# Design review of a minibinder against a Sphingomonas DUF4760 protein

The target was a DUF4760 domain-containing protein from Sphingomonas, possibly a single domain of it: MTTGGVFVGMIAVYVGMRNNTRQLNAQIFLSFSDRLQTIRHMLRTELLPIWTAELPPEEVARILPGLLQVLHLILELYELREQGYVRPRMWQIWSRNIDRFLTCPIVRSLNDEIRFEFSGHDRFIAWVEQRQALASFEARPHRGKRF

The starting design was a 63-residue minibinder: MSAEERFEKLRNRYLSLLDEYNVLSMLIEKGGSGDPKELKKLLKEIDKEKDKVIEEMKEVLKQ

Predicted complex (target, then binder):
């Protein structure tokens, strides 16, 4: 193997790793988007906006399994990110929508259900609570008083 | 346009539709301007377009 062959081989490995990572991130995005749409159709979210906390108890019970399924999707993405499989730019794309979901009144009201469902995933539970606190702070129009 | 560029364009369109859906949902909940029945009809149309974009992304990744 000549010096030029080793250099070309190193470039080919680098390019292959970059292309593989881009393909993986595209597949992650598509898989989660498709599964999320399926869950939204099951929840009939076009009839019940998830941004309100004032649903009747029977409606909360009806949508709870679907909300937990979304949280399981978020756990999967969180674990993939912690293991380095999700590029920072791809994570940035998803993080806004994840934060909107985690901070909506319905999900905020489910902390006991989340702690029970995700028992054994203490870092994930702590991360969820951290995102809820940060998103509330960042969502304010001003950090000071405004009229 | 390359398959990568087509996928990224579809991804950005999906994210835009998702943001629009969420904004209109909040507008309906807060009792903003406009007829709630017409806004809910618009939400259904946006949700159908989201489904179409997902199917298009699937086609791009097949090849």
């Amino acid at each position: 193997m000549t010096t030029g062959g080793v250099f070309v081989g190193m470039i080919a490995v680098y390019v292959g790793m970059r292309n593989n990572t881009r393909q993986l991130n595209a597949q992650i995005f598509l898989s989660f988007s498709d599964r999320l749409q399926t869950i939204r159709h099951m929840l009939r979210t076009e009839l019940l906006p998830i941004w309100t906390a004032e649903l009747p108890p029977e409606e909360v019970a009806r949508i709870l399994p679907g909300l937990l399924q979304v949280l399981h999707l978020i756990l999967e993405l969180y674990e993939l990110r912690e293991q380095g499989y999700v590029r920072p730019r791809m994570w940035q794309i998803w993080s806004r929508n994840i934060d909107r979901f985690l901070t909506c009144p319905i999900v905020r009201s489910l902390n006991d259900e989340i702690r029970f469902e995700f028992s054994g995933h203490d870092r994930f539970i702590a991360w969820v609570e951290q995102r809820q606190a940060l998103a509330s702070f960042e969502a304010r129009p001003h950090r000071g008083k405004r009229f | 346009m390359s398959a990568e560029e087509r996928f990224e364009k579809l991804r950005n369109r999906y994210l835009s539709l998702l943001d629009e859906y969420n904004v209109l949902s909040m507008l309906i909940e807060k009792g903003g301007s406009g007829d709630p029945k017409e806004l809910k009809k618009l939400l259904k149309e946006i949700d159908k377009e989201k489904d179409k974009v997902i199917e298009e992304m699937k086609e791009v990744l097949k090849q």

The site comprised helical stretches of the target spanning R22 to E46 and R89 to R100, along with R87 and a loop from L48 to A53. The binder's first helix ran from target R22, past F29 and I93, to the loop around W51. Its second helix lay along target L30, D34, Q37 and H41. All structures and binding outcomes here were computed from models, and none was measured. Every mutation was in the binder, and each variant was built on the running best and compared with it.

Variant 1. V23D came out ahead in the prediction. The valine, on the first helix, had made no steady contact, whereas the aspartate formed a salt bridge with target R100. Hydrogen bonds also appeared from binder Y21, S25 and E29, while one from binder D51 to target H41 was lost. Placing an acid beside an arginine probably helped, and V23D was carried forward.

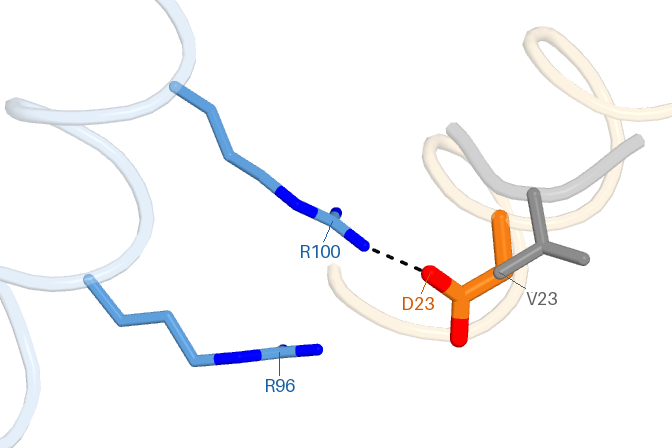
V23D near target R96 and R100, with the old side chain in gray, the new one in orange and target residues in blue. Only one of the repeated predictions is pictured each time, with dashes for its possible hydrogen bonds; the text goes by what most predictions agree on, which may be fewer bonds.

Variant 2. E29A left predicted affinity about the same. Late in the first helix, the glutamate had hydrogen-bonded to the backbone of target I50, W51 and T52 and to the T52 side chain. Alanine only rested against W51. Those bonds may have done little more than repay the cost of taking a carboxylate out of water. The running best kept E29.

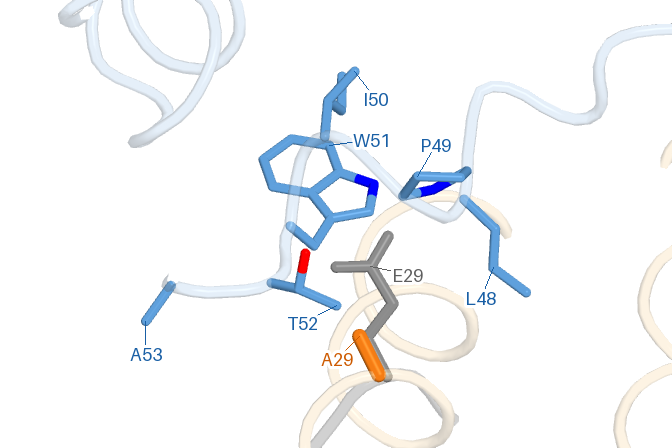
E29A beside the target loop from L48 to A53.

Variant 3. I54Y was expected to reduce affinity sharply and was dropped. The isoleucine, on the second helix, had fitted against target S33, D34 and Q37. The tyrosine variant could not be placed with confidence, so its contacts were unknown, but a large ring plausibly did not fit between the helices.

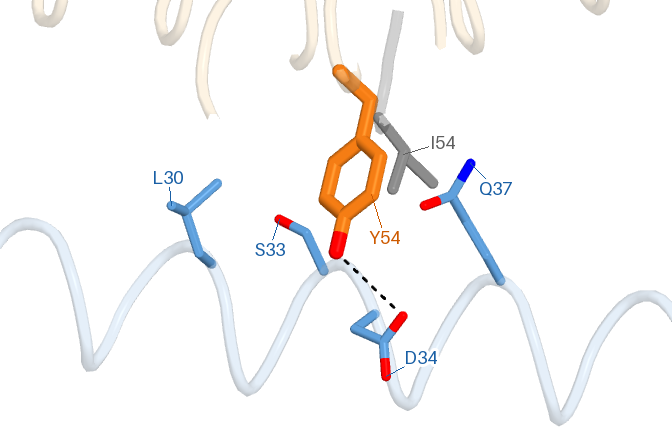
I54Y with target L30, S33, D34 and Q37.

Variant 4. M26Y, L43Y and L61H together scored below the running best. Binder M26 had touched target W51, L43 had lacked a steady partner, and L61 had covered target A26, Q27 and L30. The model gave no reliable arrangement for the complex, and the loss could not be assigned to any one mutation. None was kept.

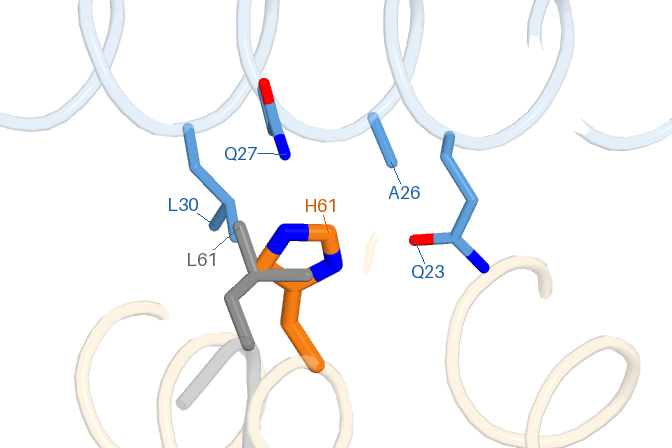
L61H with target Q23, A26, Q27 and L30.

Variant 5. K50R made no appreciable difference to the prediction. Like the lysine, the arginine on the second helix lay against target Q37 and hydrogen-bonded to it, with its positive charge still close to target R40. Binder D51 regained its bond to target H41, but the local chemistry was much the same, and K50 stayed.

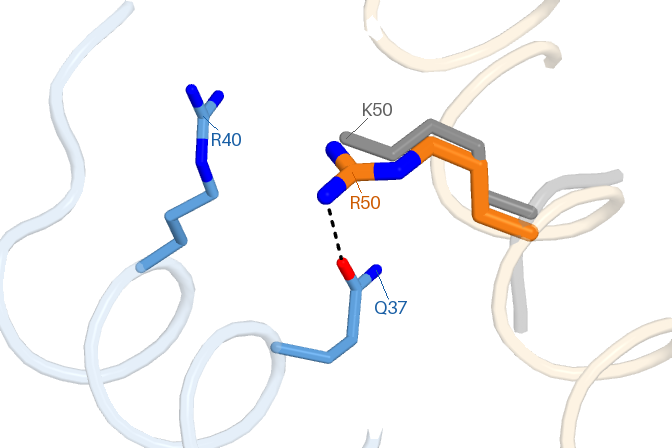
K50R with target Q37 and R40.

Variant 6. M26E increased predicted affinity. The glutamate preserved the methionine's contact with target W51 and added a salt bridge to target R100, which also gained a hydrogen bond to the backbone of binder N22. Glutamate seemed suited to this first-helix position because its methylenes could lie on the ring while its charge reached the arginine. It joined the running best.

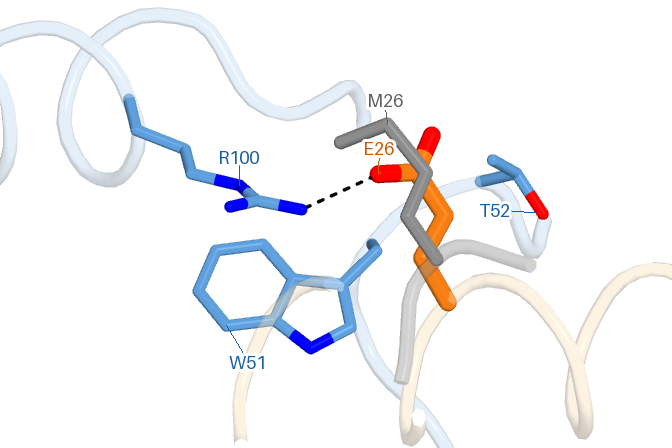
M26E with target W51, T52 and R100.

Variant 7. L15I scored above the running best and was retained. Both side chains, midway along the first helix, sat against target F29 and I93, so the contacts did not explain the gain. Isoleucine branches closer to the backbone and may have matched this hydrophobic patch more closely.

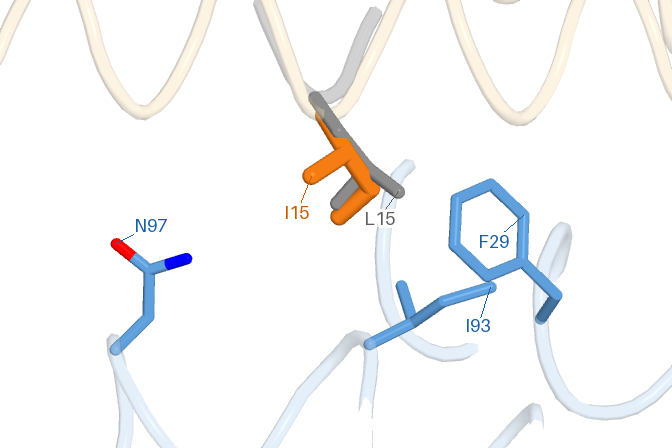
L15I with target F29, I93 and N97.

Variant 8. F7Q came out far behind in the prediction. Early in the first helix, glutamine still touched target A26, as the phenylalanine had. Further away, hydrogen bonds from binder E29 to target T52 and from binder D47 to target H41 disappeared. Losing the ring may have loosened the fit in this sequence context, though the contacts hardly accounted for so large a drop. The running best was unchanged.

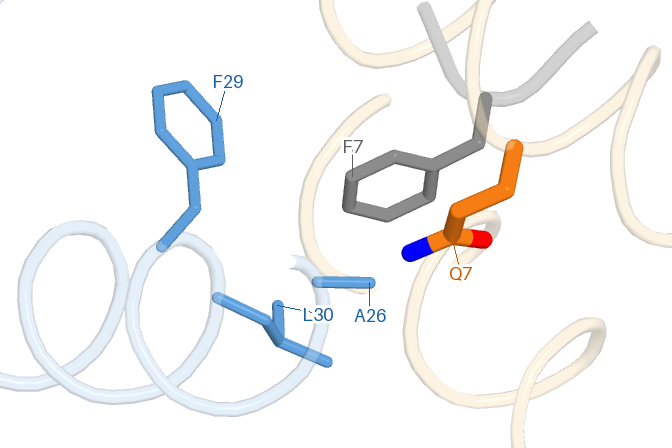
F7Q with target A26, F29 and L30.

Variant 9. Y14F was expected to be a stronger binder. The first-helix ring stayed against target F29 and S33 and now also reached Q37, although binder D47 lost its hydrogen bond to target H41. The tyrosine hydroxyl had shown no bonding partner on the target, so removing it may have avoided burying an unsatisfied polar group. Y14F was carried forward.

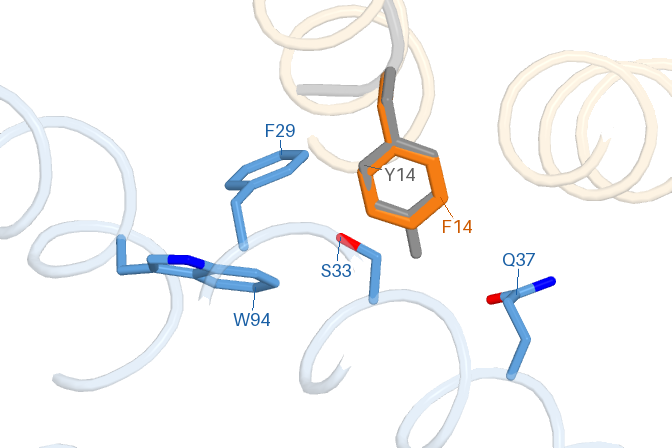
Y14F with target F29, S33, Q37 and W94.

Variant 10. With L61N, predicted affinity decreased. Near the end of the second helix, leucine had spanned target A26, Q27 and L30, while asparagine reached only L30. Binder E29 and K30 also lost contacts with target T52. A short polar side chain probably covered this largely nonpolar surface poorly, and L61 remained.

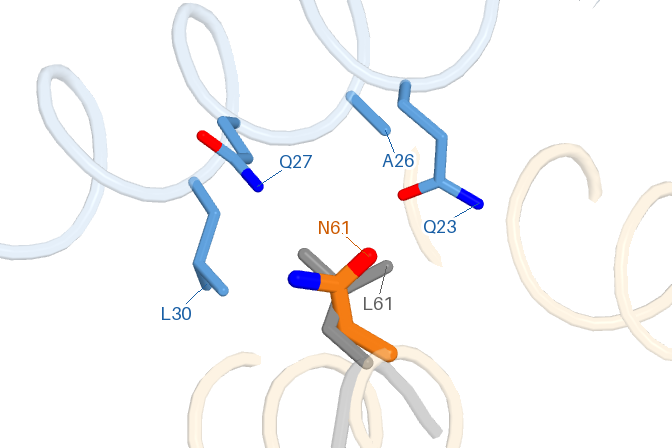
L61N with target Q23, A26, Q27 and L30.

Variant 11. K50L was expected to be a weaker binder and was set aside. Leucine removed the positive charge near target R40 and still touched Q37, but could not hydrogen-bond to it. The binder shifted: its R11 left target I93 and came near the like-charged target R87, and its I15 lost target I93 and W94. That rearrangement may have outweighed any relief of repulsion.

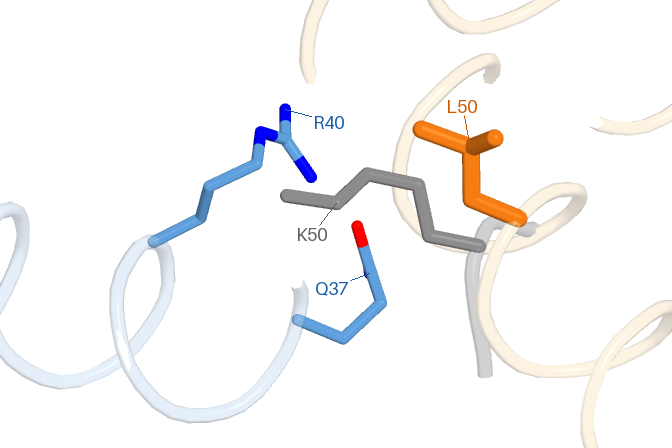
K50L with target Q37 and R40.

Variant 12. F7Q, R11Q and K50L together came out ahead in the prediction, and all three entered the running best. Binder Q7 and L50 still touched target A26 and Q37, respectively. On the first helix, Q11 kept the arginine's contact with target F29, gave up I93 and hydrogen-bonded to target R89. Binder E8 and N12 also engaged R89, and F14 reached target W94, while binder K58 lost its salt bridge to target D34. Removing a positive charge may have let the helix settle beside R89. R11Q was never tried alone, however, so the gain belonged to the combination, even though its other two mutations had each lost separately.

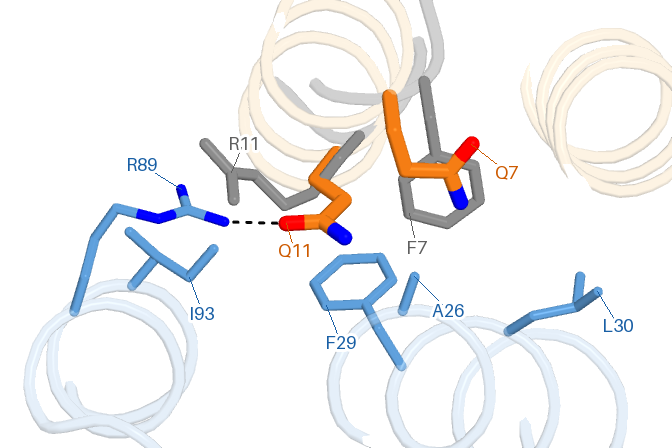
R11Q and F7Q with target A26, F29, L30, R89 and I93.

Variant 13. L61M scored about level with the running best and was not adopted. Methionine held target A26 and Q27 but not L30. Elsewhere, binder K58 regained its salt bridge to target D34, and binder D19 lost its own to target R96. Unlike asparagine, a long nonpolar side chain appeared to be an adequate substitute.

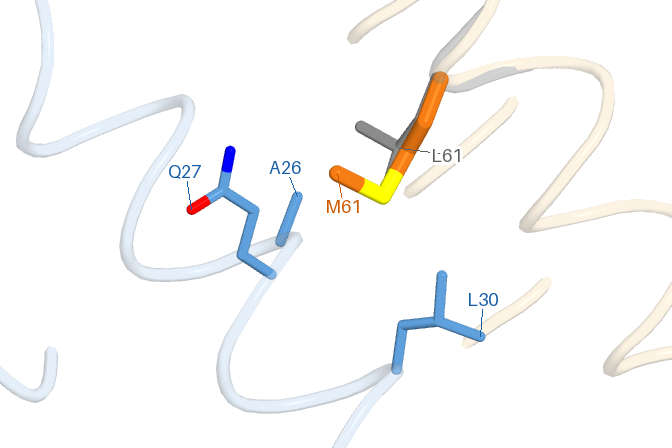
L61M with target A26, Q27 and L30.

Variant 14. E29R was expected to reduce affinity and was discarded. Arginine touched target W51 but made none of the glutamate's hydrogen bonds to the loop. Binder E26 lost W51, and binder Q11 and N12 lost their bonds to target R89. Since alanine had been tolerated here, the arginine's bulk or positive charge was a likelier cause than the missing loop bonds alone.

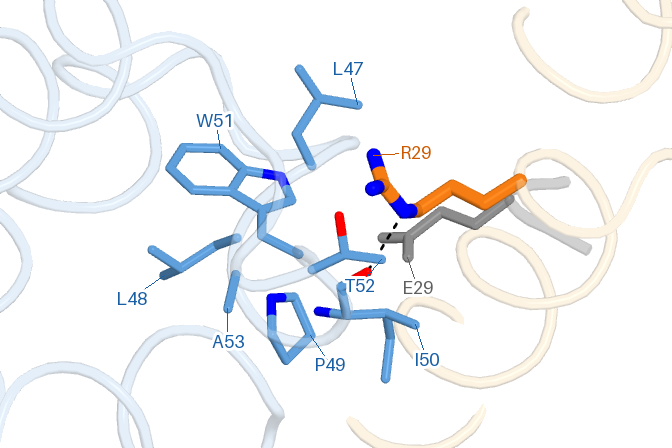
E29R beside the target loop from L47 to A53.

Variant 15. E4A, E29R and L43I together scored far below the running best, and none was kept. Binder A4 only grazed target R22, where the glutamate had formed a salt bridge. Binder R29 touched target T52 without bonding to the loop, and I43 met target E46 as the leucine had. The hydrogen bonds to target R89 and the contact of binder F14 with target W94 were lost. E29R probably contributed, but the further drop could not be pinned on either other mutation.

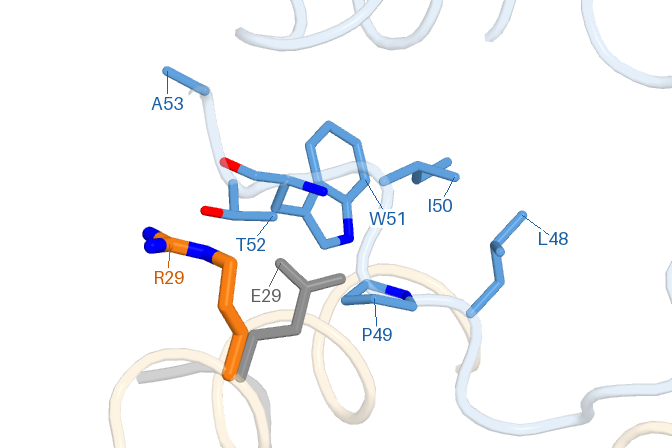
E29R with target L48, P49, I50, W51, T52 and A53.

Variant 16. E4I left the prediction essentially unchanged, and the running best kept E4. At the start of the first helix, isoleucine gave up the salt bridge to target R22 but lay against both R22 and Q23. Binder K58 also paired with target D34 again. These gains may have offset the lost charge pair.

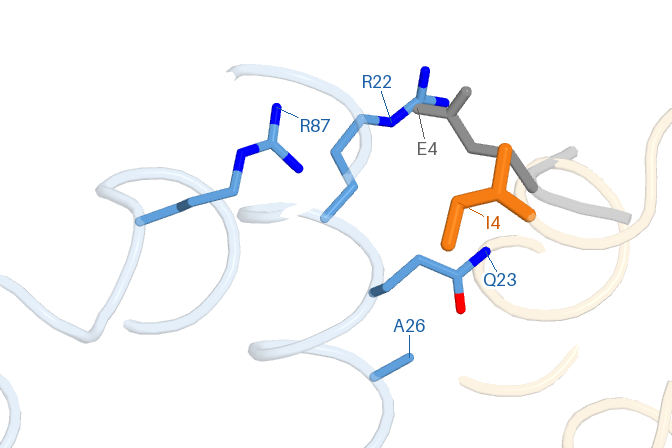
E4I with target R22, Q23, A26 and R87.

Variant 17. D19N had no clear effect on predicted affinity and was not taken up. The first-helix asparagine kept the hydrogen bond to target N97 and touched target R96 in place of the aspartate's salt bridge. The charge seemed dispensable here, perhaps because binder D23 and E26 already supplied acids nearby.

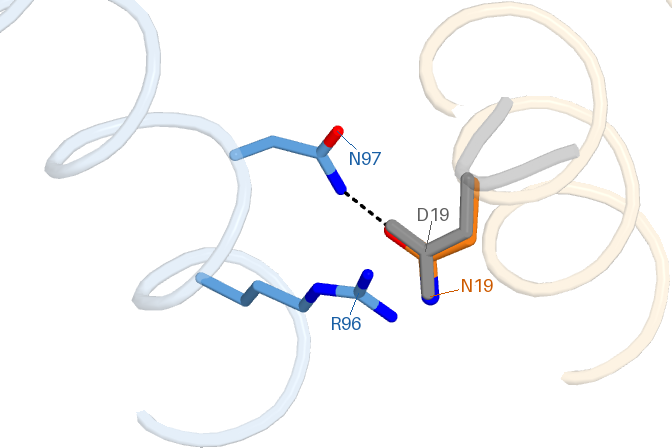
D19N with target R96 and N97.

Variant 18. D19T, E29A and K40R together scored about the same as the running best, which stayed in place. Binder T19 kept the bond to target N97 but not the salt bridge to R96, and binder A29 retained only target W51. Binder position 40 remained peripheral, brushing target L48 instead of E46. Binder Y21 lost its bonds to target T45 and E46, while binder L18 gained target L36. The result agreed with the earlier tolerance at positions 19 and 29, though opposing effects could have cancelled.

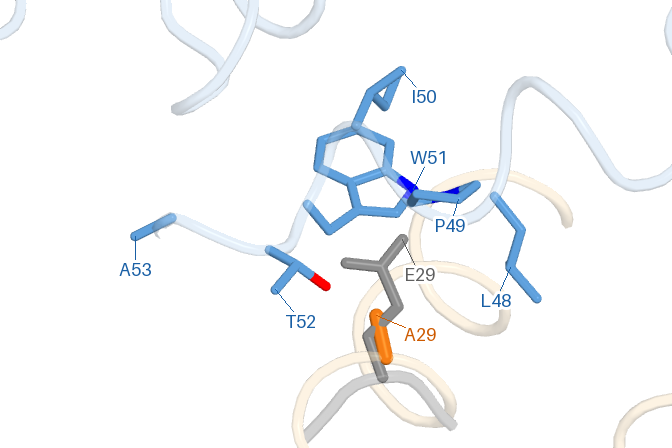
E29A with target L48, P49, I50, W51, T52 and A53.

Variant 19. E8S came out behind in the prediction and was dropped. The first-helix glutamate had lain against target R89, whereas serine made no steady contact, and binder Q11 and N12 lost their hydrogen bonds to that arginine. The longer, acidic side chain may have held R89 in position for its neighbours.

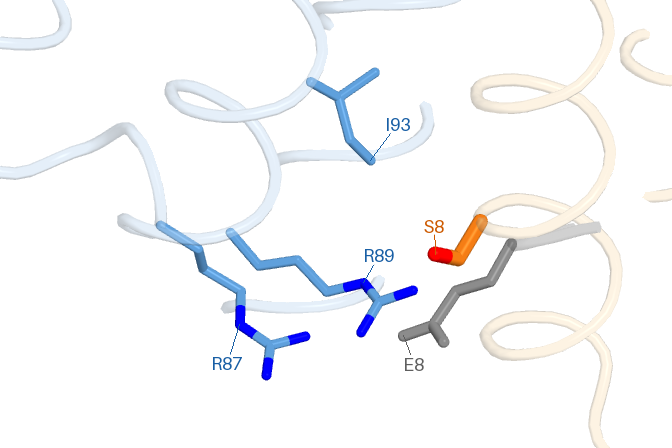
E8S with target R87, R89 and I93.

The best design overall was variant 12, carrying F7Q, R11Q, Y14F, L15I, V23D, M26E and K50L. It scored far above the starting design in the prediction, with a confidently modelled interface: MSAEERQEKLQNRFISLLDEYNDLSELIEKGGSGDPKELKKLLKEIDKELDKVIEEMKEVLKQ

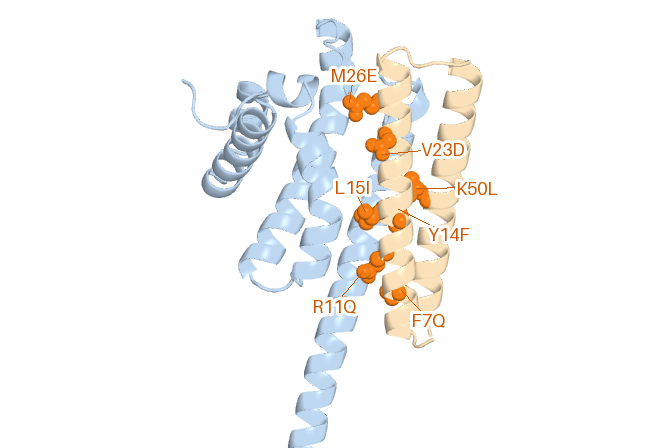
The final complex, with the target in pale blue, the binder in pale orange and side chains that differ from the start as orange spheres.

The predictions favored a closely fitted nonpolar core. Binder F14 and I15 covered target F29, I93 and W94, while binder I54 lay against target S33, D34 and Q37. Leucine or methionine suited binder position 61, opposite target A26 and Q27.

Around that core, the predictions favored acidic or neutral polar side chains facing the target's arginines: binder D23 and E26 at target R96 and R100, and binder E8, Q11 and N12 at target R89. Binder position 19 tolerated a neutral hydrogen-bonding partner for target N97, position 4 accepted glutamate or isoleucine, and position 29 accepted glutamate or alanine.

The choices to avoid, according to the predictions, were tyrosine at binder position 54, asparagine at 61, arginine at 29 and serine at 8. Binder Q7 and L50 were favored only when introduced together with Q11, so those three are best treated as a set.